# Mutational analysis of an antibody Fv designed against an L7Ae-like protein

The target is the ribosomal protein L7Ae-like protein of *Lentibacillus amyloliquefaciens*.

Target sequence: MSYEKVTRLQSELIIGTKQTLKAIKHGAVSEVFVADDADRQITQKVENLAQESGVPYHRVDSKRKLGAACGIDVGAAVVAVKQ

Starting Fv, numbered sequentially along each chain: VH: QVQLVQSGAEVKKPGSSVKVSCKASGGTFSIPTTGWVRQAPGQGLEWVGSVLPIFDTTNYARKFQGRVTITADKSSNIAYMELTSLRFEDTAVYYCARRDLVIIDEDGIEYDNTTPVWGQGTTVTVSS VL: QSALTQPPSASGSPGQSVTISCTGTYNDIGLGNFVSWYQQHAGKVPKLMIFEVSKRPSGVPDRFSGSKSGNTASLTVSGLQAEDEADYYCSSIDFDTAQRVFGGGTKLTVL

A model of the two together, with the target as the first chain:
Amino acid sequence: MSYEKVTRLQSELIIGTKQTLKAIKHGAVSEVFVADDADRQITQKVENLAQESGVPYHRVDSKRKLGAACGIDVGAAVVAVKQ
Amino acid sequence: QVQLVQSGAEVKKPGSSVKVSCKASGGTFSIPTTGWVRQAPGQGLEWVGSVLPIFDTTNYARKFQGRVTITADKSSNIAYMELTSLRFEDTAVYYCARRDLVIIDEDGIEYDNTTPVWGQGTTVTVSS
Amino acid sequence: QSALTQPPSASGSPGQSVTISCTGTYNDIGLGNFVSWYQQHAGKVPKLMIFEVSKRPSGVPDRFSGSKSGNTASLTVSGLQAEDEADYYCSSIDFDTAQRVFGGGTKLTVL
């Protein structure tokens, strides 16, 4: 499951849209997780850049669950795995 | 060193509302994750909810859904918790706490904020 | 309601080791969830002793250690000292509900 992978990668995560966009531009991201219930204008930007940069991305259904998988008790719209 | 200073004690009637503030000072003021935890007299810790202003996200304990609003003013480093429709069982000390393990960086620098800081607590007493 | 089950009390003599359990479900402990432990002396604010299952914040003595197996997290206090007498709470985030949960607390008495 996509959420379980995020939980297992703990200290290898970049949390947040702005941080993820910067990290993709610097070639520092191996894959991205994007929540379907987040603002599509924001998440579409991440998906587009990931696609342009050859970085795989995965959609998950809940930003609250994505945050929980990262060990935070608020939602996260975007989480990236460090390369 | 970061300090969290909360607003003063409140005595409220059932059915009213309370708004508790939590101001961060000292240290770096890049956006704190703020959690709210309460403790009724002689009882354990109970999570109320949390806010992370940089992601514009909140999360509330199910028990408080519909009665609690947690906000943060990024420019002033103040977080707020408002609880409405107060009941006698809402009598508790309400703590704000800066969350451990949030990496927040506008400039690409990793920032490890694992040192937890708690406010001094705000006693809310609901009494007729 | 505590979602996480802790023994209501624990005790030990100075110099001994005491282990406090925190039992939950697959979704709140067993899935690889982060677990935190808080110490609270009477009349004081809580203090984080362990985060991410087994890590200690700066300033916490290494005689406090954390671990997890299956759906149970454990806090071990070795070399027990009088100042360790306090209430101890575990906490995690339930993956399915995204709710932060606390254990009911354990009163540690140093004999």

All structures and binding effects are computational predictions, not experimental measurements.

## Variant 1

Combining VH E106->Q, VL L31->I and VL D96->L is predicted to weaken binding. No reliable pose emerges, but leucine cannot keep the salt bridge from VL D96 to target K65, one plausible cost. The starting design is retained.

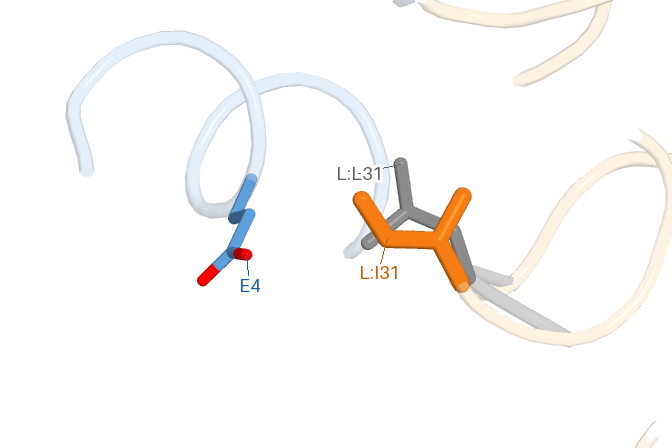
VL L31->I near target E4, overlaid on the earlier pose, with the old side chain gray, the new orange and the target blue. The close-ups each come from a single predicted structure, whose polar contacts are dashed; the text follows the consensus of the predictions, so the two can differ.

## Variant 2

The variant with VH T57->E and VL A98->L roughly keeps its predicted affinity and is not adopted. In a shifted pose, the glutamate leaves target G75 to pair with K63, and the leucine lies against target R64 and K65. Losing the VL D96 salt bridge may offset these gains.

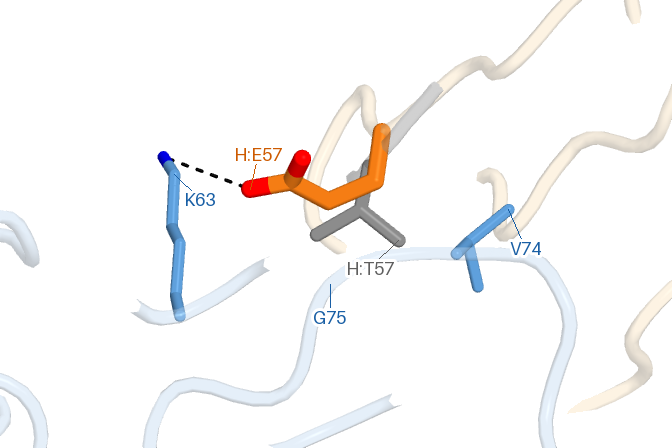
VH T57->E with target K63, V74 and G75.

## Variant 3

Calculations indicate that VH D105->N with VH E110->R favors complex formation, and both are carried forward. VH 105 loses faint contacts with target Q19 and K22, while VH 110 trades a salt bridge with target K82 for a hydrogen bond to the C70 backbone. That bond or the reduced negative charge may help, but neither mutation is isolated.

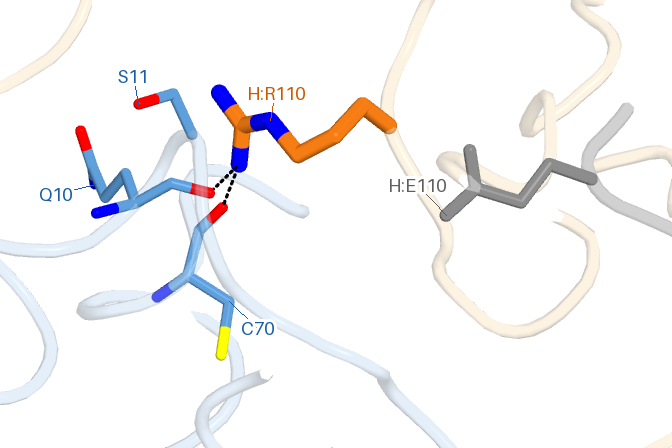
VH E110->R with target Q10, S11 and C70, the old binder overlaid on the new pose.

## Variant 4

Relative to the best design so far, VH N59->W, VH I109->V and VL D94->V make the predicted interaction much weaker. Beforehand, VH N59 hydrogen-bonds to the target D73 backbone and VH I109 rests against target Q19. The new pose is uncertain, but tryptophan may be too bulky for the asparagine's site.

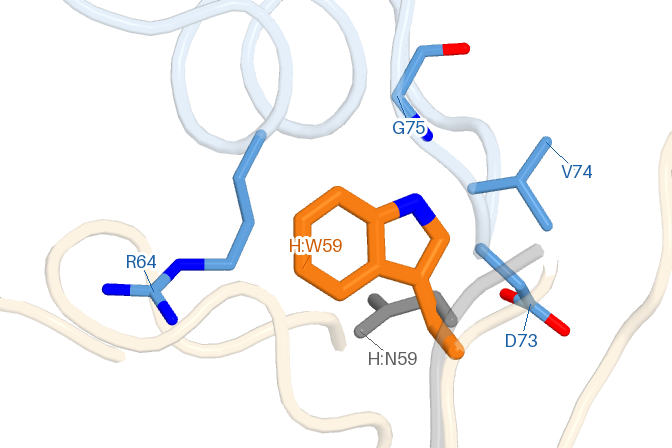
VH N59->W with target R64, D73, V74 and G75.

## Variant 5

With VH S50->L and VH I109->P, the modelled grip on the target loosens sharply, leaving no dependable pose. Leucine lacks the hydroxyl that bonds to target D73, and proline may distort CDR-H3 beside target Q19.

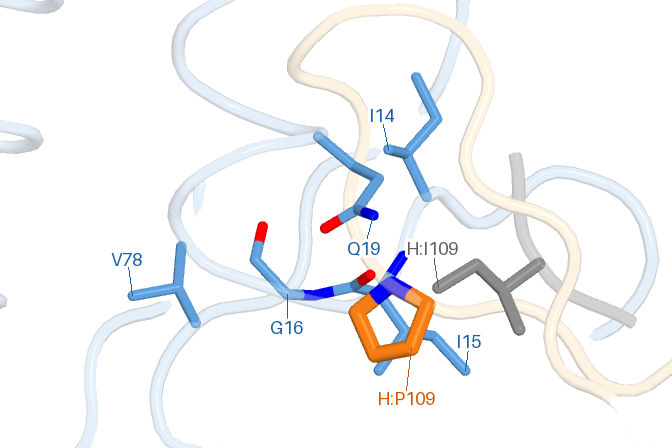
VH I109->P near target I14 and Q19, overlaid on the earlier pose.

## Variant 6

For this binder, VH V51->P with VH D107->N is expected to hinder binding severely. Both original residues only graze the target and the new geometry is unresolved, so contacts explain little. Proline might disturb the CDR-H2 backbone.

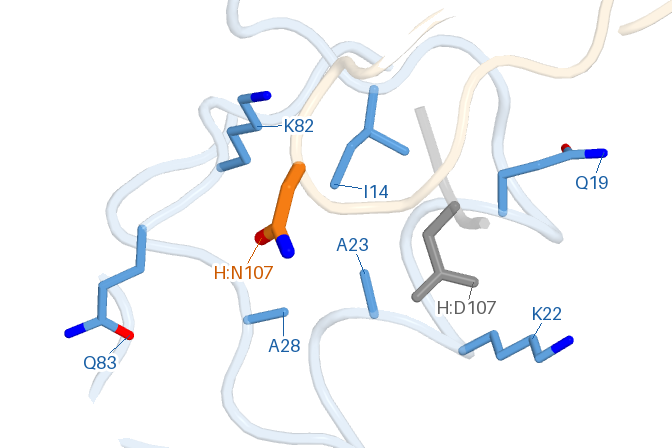
VH D107->N near target I14, Q19 and K22, overlaid on the earlier pose.

## Variant 7

Together, VH T58->A, VH N105->S and VH R110->Y weaken predicted binding. Of the replaced residues, only the arginine makes a firm contact, with the target C70 backbone. Its loss may matter, although the variant cannot be placed reliably.

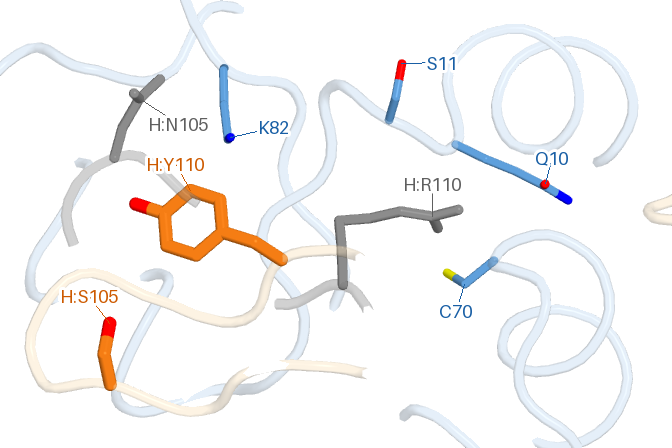
VH R110->Y and VH N105->S with target Q10, S11, C70 and K82.

## Variant 8

The variant with VL Y26->L and VL F95->L keeps about the same computed affinity and is set aside. VL 26 loses a marginal contact with target E4, and VL 95 moves from target Y3, K65 and A69 to T7 and A68. This helical surface apparently tolerates another hydrophobic side chain.

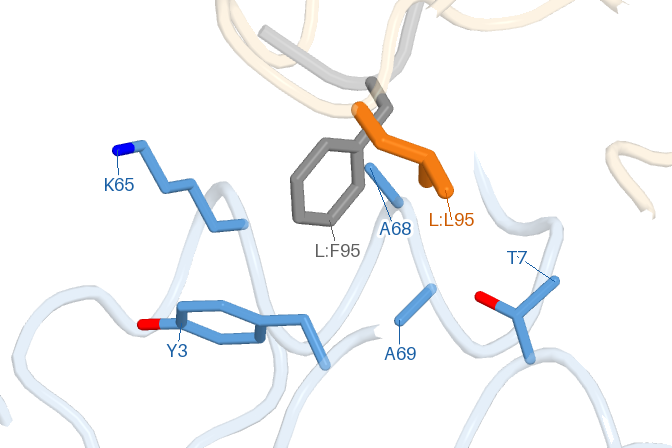
VL F95->L with target Y3, T7, K65, A68 and A69.

## Variant 9

In the calculations, VH R110->E, VL L31->Q and VL F95->Y strongly disfavor complex formation, and no convincing pose results. The arginine that bonds to target C70 is gone, and both VL positions become more polar, which may suit their packing against the target helices poorly.

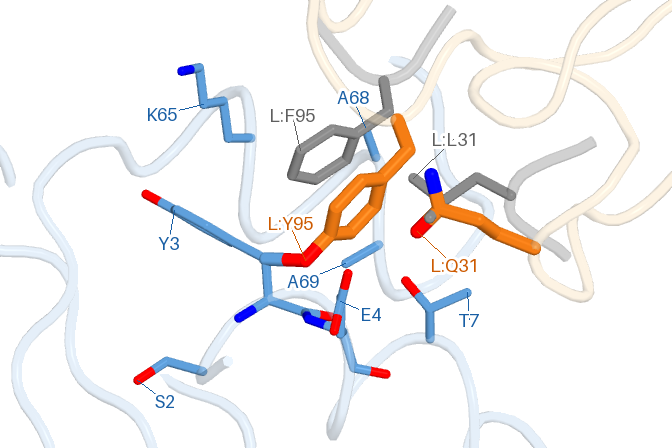
VL F95->Y and VL L31->Q with target Y3, E4, T7, K65 and A69.

## Variant 10

Against the best design so far, VH T57->P, VH R110->N and VL Y26->F make the modelled interaction far weaker. The new contacts are unknown, but proline may strain CDR-H2, and asparagine may be too short to reach target C70.

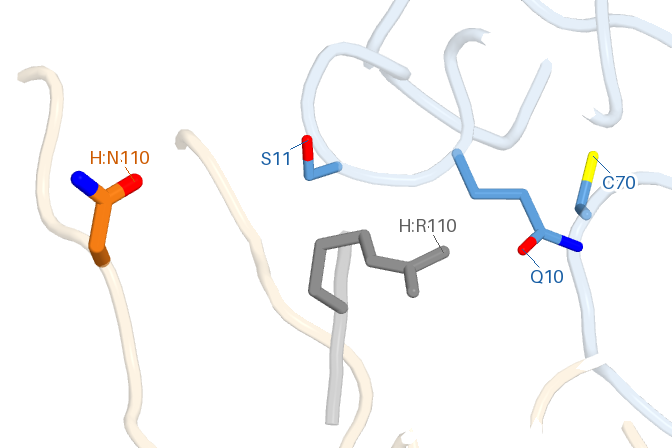
VH R110->N near target Q10, S11 and C70, overlaid on the earlier pose.

## Variant 11

With VH T57->S and VH T58->F, the predicted grip tightens, and both mutations are kept. Where the threonines only brush the target, the serine meets target V74 and hydrogen-bonds to the G75 backbone, while the VH F58 backbone bonds to target R64. These main-chain bonds suggest that CDR-H2 sits more closely.

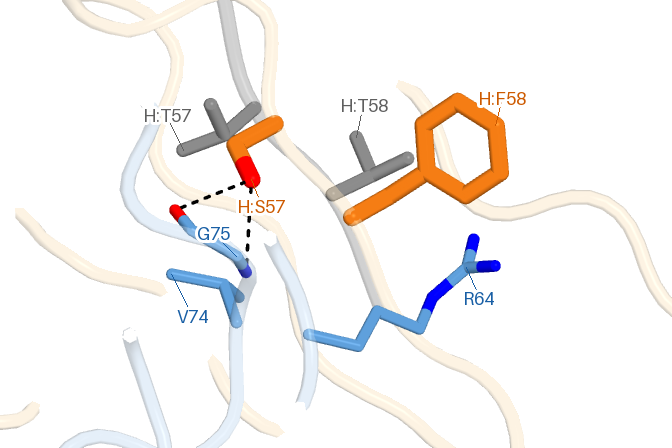
VH T57->S and VH T58->F with target R64, V74 and G75.

## Variant 12

Introducing VH S57->T, VH F58->A and VH T114->N is predicted to weaken binding. The hydrogen bonds to target G75 and R64 disappear, while VH 114 has no stable contact in either form. This supports the value of the serine and phenylalanine as a pair.

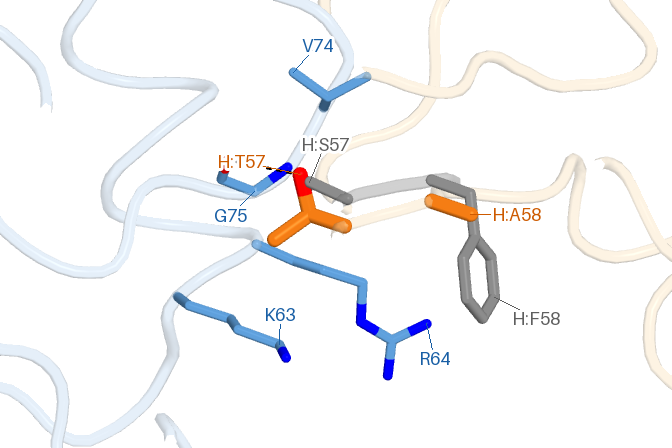
VH S57->T and VH F58->A with target K63, R64, V74 and G75.

## Variant 13

The variant with VH R110->Y and VH T114->I loses predicted affinity. By now the arginine only skims target L13 and K82, whereas tyrosine packs against I14 and K82. VH 114 still makes no lasting contact, so the contacts do not explain the loss.

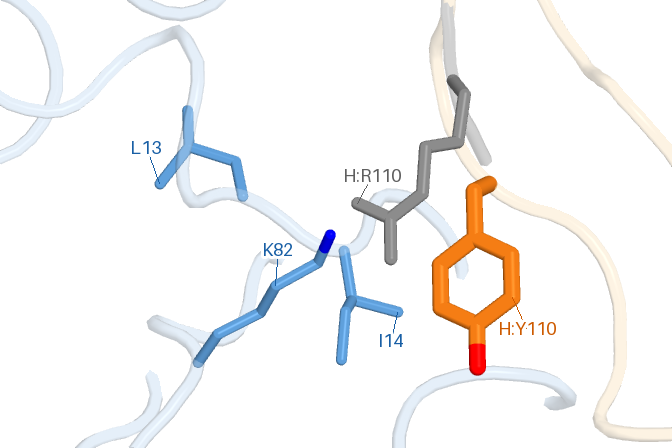
VH R110->Y with target L13, I14 and K82.

## Variant 14

Calculations indicate that VH L52->F, VL L31->F and VL T97->E favor complex formation, and all three are adopted. VH F52 reaches target I72 as well as V74, and VL F31 adds target Y3 to E4 and T7. VH F55 and VH N59 also gain packing against target I72 and V74, respectively. The larger rings plausibly fill the interface better, although VL E97 may contribute without a steady contact.

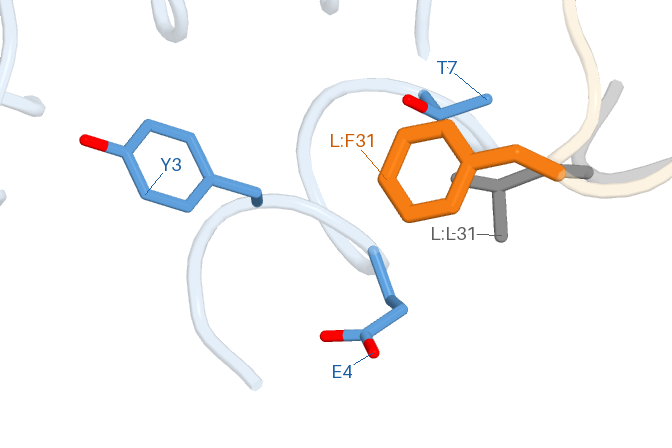
VL L31->F with target Y3, E4 and T7.

## Variant 15

Relative to the best design so far, VH D107->G and VL Q99->Y make the computed interaction neither clearly stronger nor weaker, and are not kept. Both positions are peripheral. Elsewhere, VL E97 gains a salt bridge to target R64 and VL A98 packs more widely, but VH F58 loses its bond to R64 and VL F95 leaves target A69. These changes may cancel.

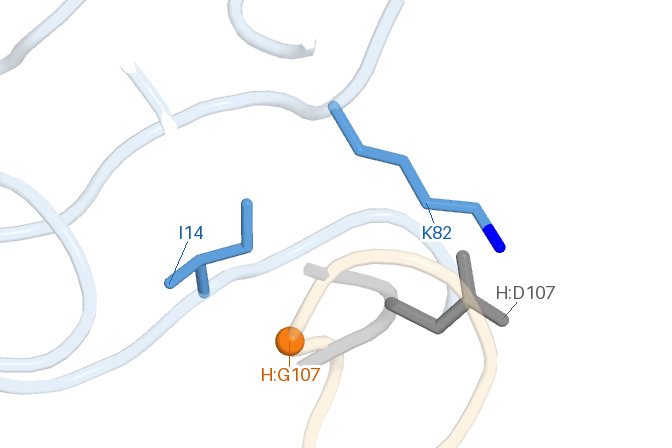
VH D107->G with target I14 and K82.

## Variant 16

With VH S50->A, VL F31->H and VL F95->D, the expected grip loosens greatly, and the pose is undetermined. Alanine cannot supply the hydroxyl bond to target D73, and both phenylalanines against target Y3 give way to polar residues. Any of these losses could contribute.

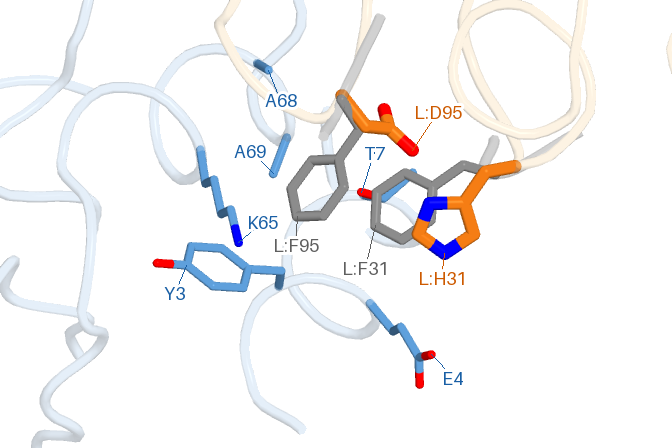
VL F31->H and VL F95->D with target Y3, E4, T7, K65 and A69.

## Variant 17

For this binder, VL I93->T with VL D96->S is predicted to hinder binding greatly. Isoleucine spans target A68, G71, I72 and D73, but the smaller, polar threonine retains only A68. Serine forfeits the salt bridge to target K65, and VH W47 loses contact with target D73. Lost packing and charge pairing probably both matter.

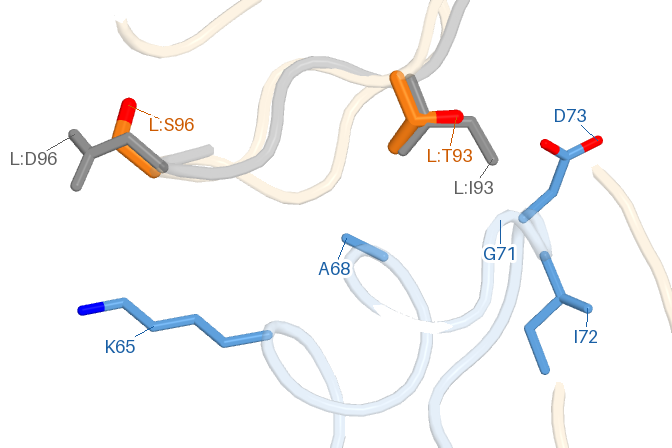
VL I93->T and VL D96->S with target K65, A68, G71, I72 and D73.

## The final design and what the target favors

Variant 14 is the best design overall, with far better predicted binding than the start and a moderately confident interface. It carries L52->F, T57->S, T58->F, D105->N and E110->R in VH, and L31->F and T97->E in VL.

Final sequence: VH: QVQLVQSGAEVKKPGSSVKVSCKASGGTFSIPTTGWVRQAPGQGLEWVGSVFPIFDSFNYARKFQGRVTITADKSSNIAYMELTSLRFEDTAVYYCARRDLVIINEDGIRYDNTTPVWGQGTTVTVSS VL: QSALTQPPSASGSPGQSVTISCTGTYNDIGFGNFVSWYQQHAGKVPKLMIFEVSKRPSGVPDRFSGSKSGNTASLTVSGLQAEDEADYYCSSIDFDEAQRVFGGGTKLTVL

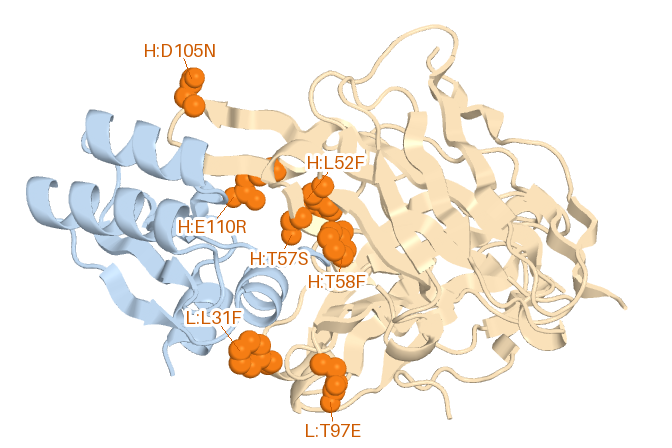
The final complex, with the target pale blue, the binder pale orange and side chains that differ from the start as orange spheres.

The predictions favor a binder that encloses the target loop from G71 to G75. Target D73 takes polar partners: a hydroxyl at VH 50, an amide at VH 59 and an arginine at VL 100. Phenylalanines at VH 52 and 55 and isoleucine at VL 93 cover the hydrophobic I72 and V74 of the target, while VH S57 paired with F58 supplies hydrogen bonds to target G75 and R64.

On the target helices, the models favor hydrophobic residues at VL 31 and 95, here phenylalanines around Y3, and an aspartate at VL 96 opposite K65. Designs with arginine at VH 110 fare better than the alternatives tried, although its final position near the like-charged target K82 leaves the reason unclear.

The predictions argue against prolines in the VH binding loops, polar replacements at VL 31, 93 and 95, and removing the partners of target D73 or K65. Because every variant combines mutations, these preferences for single positions remain inferences.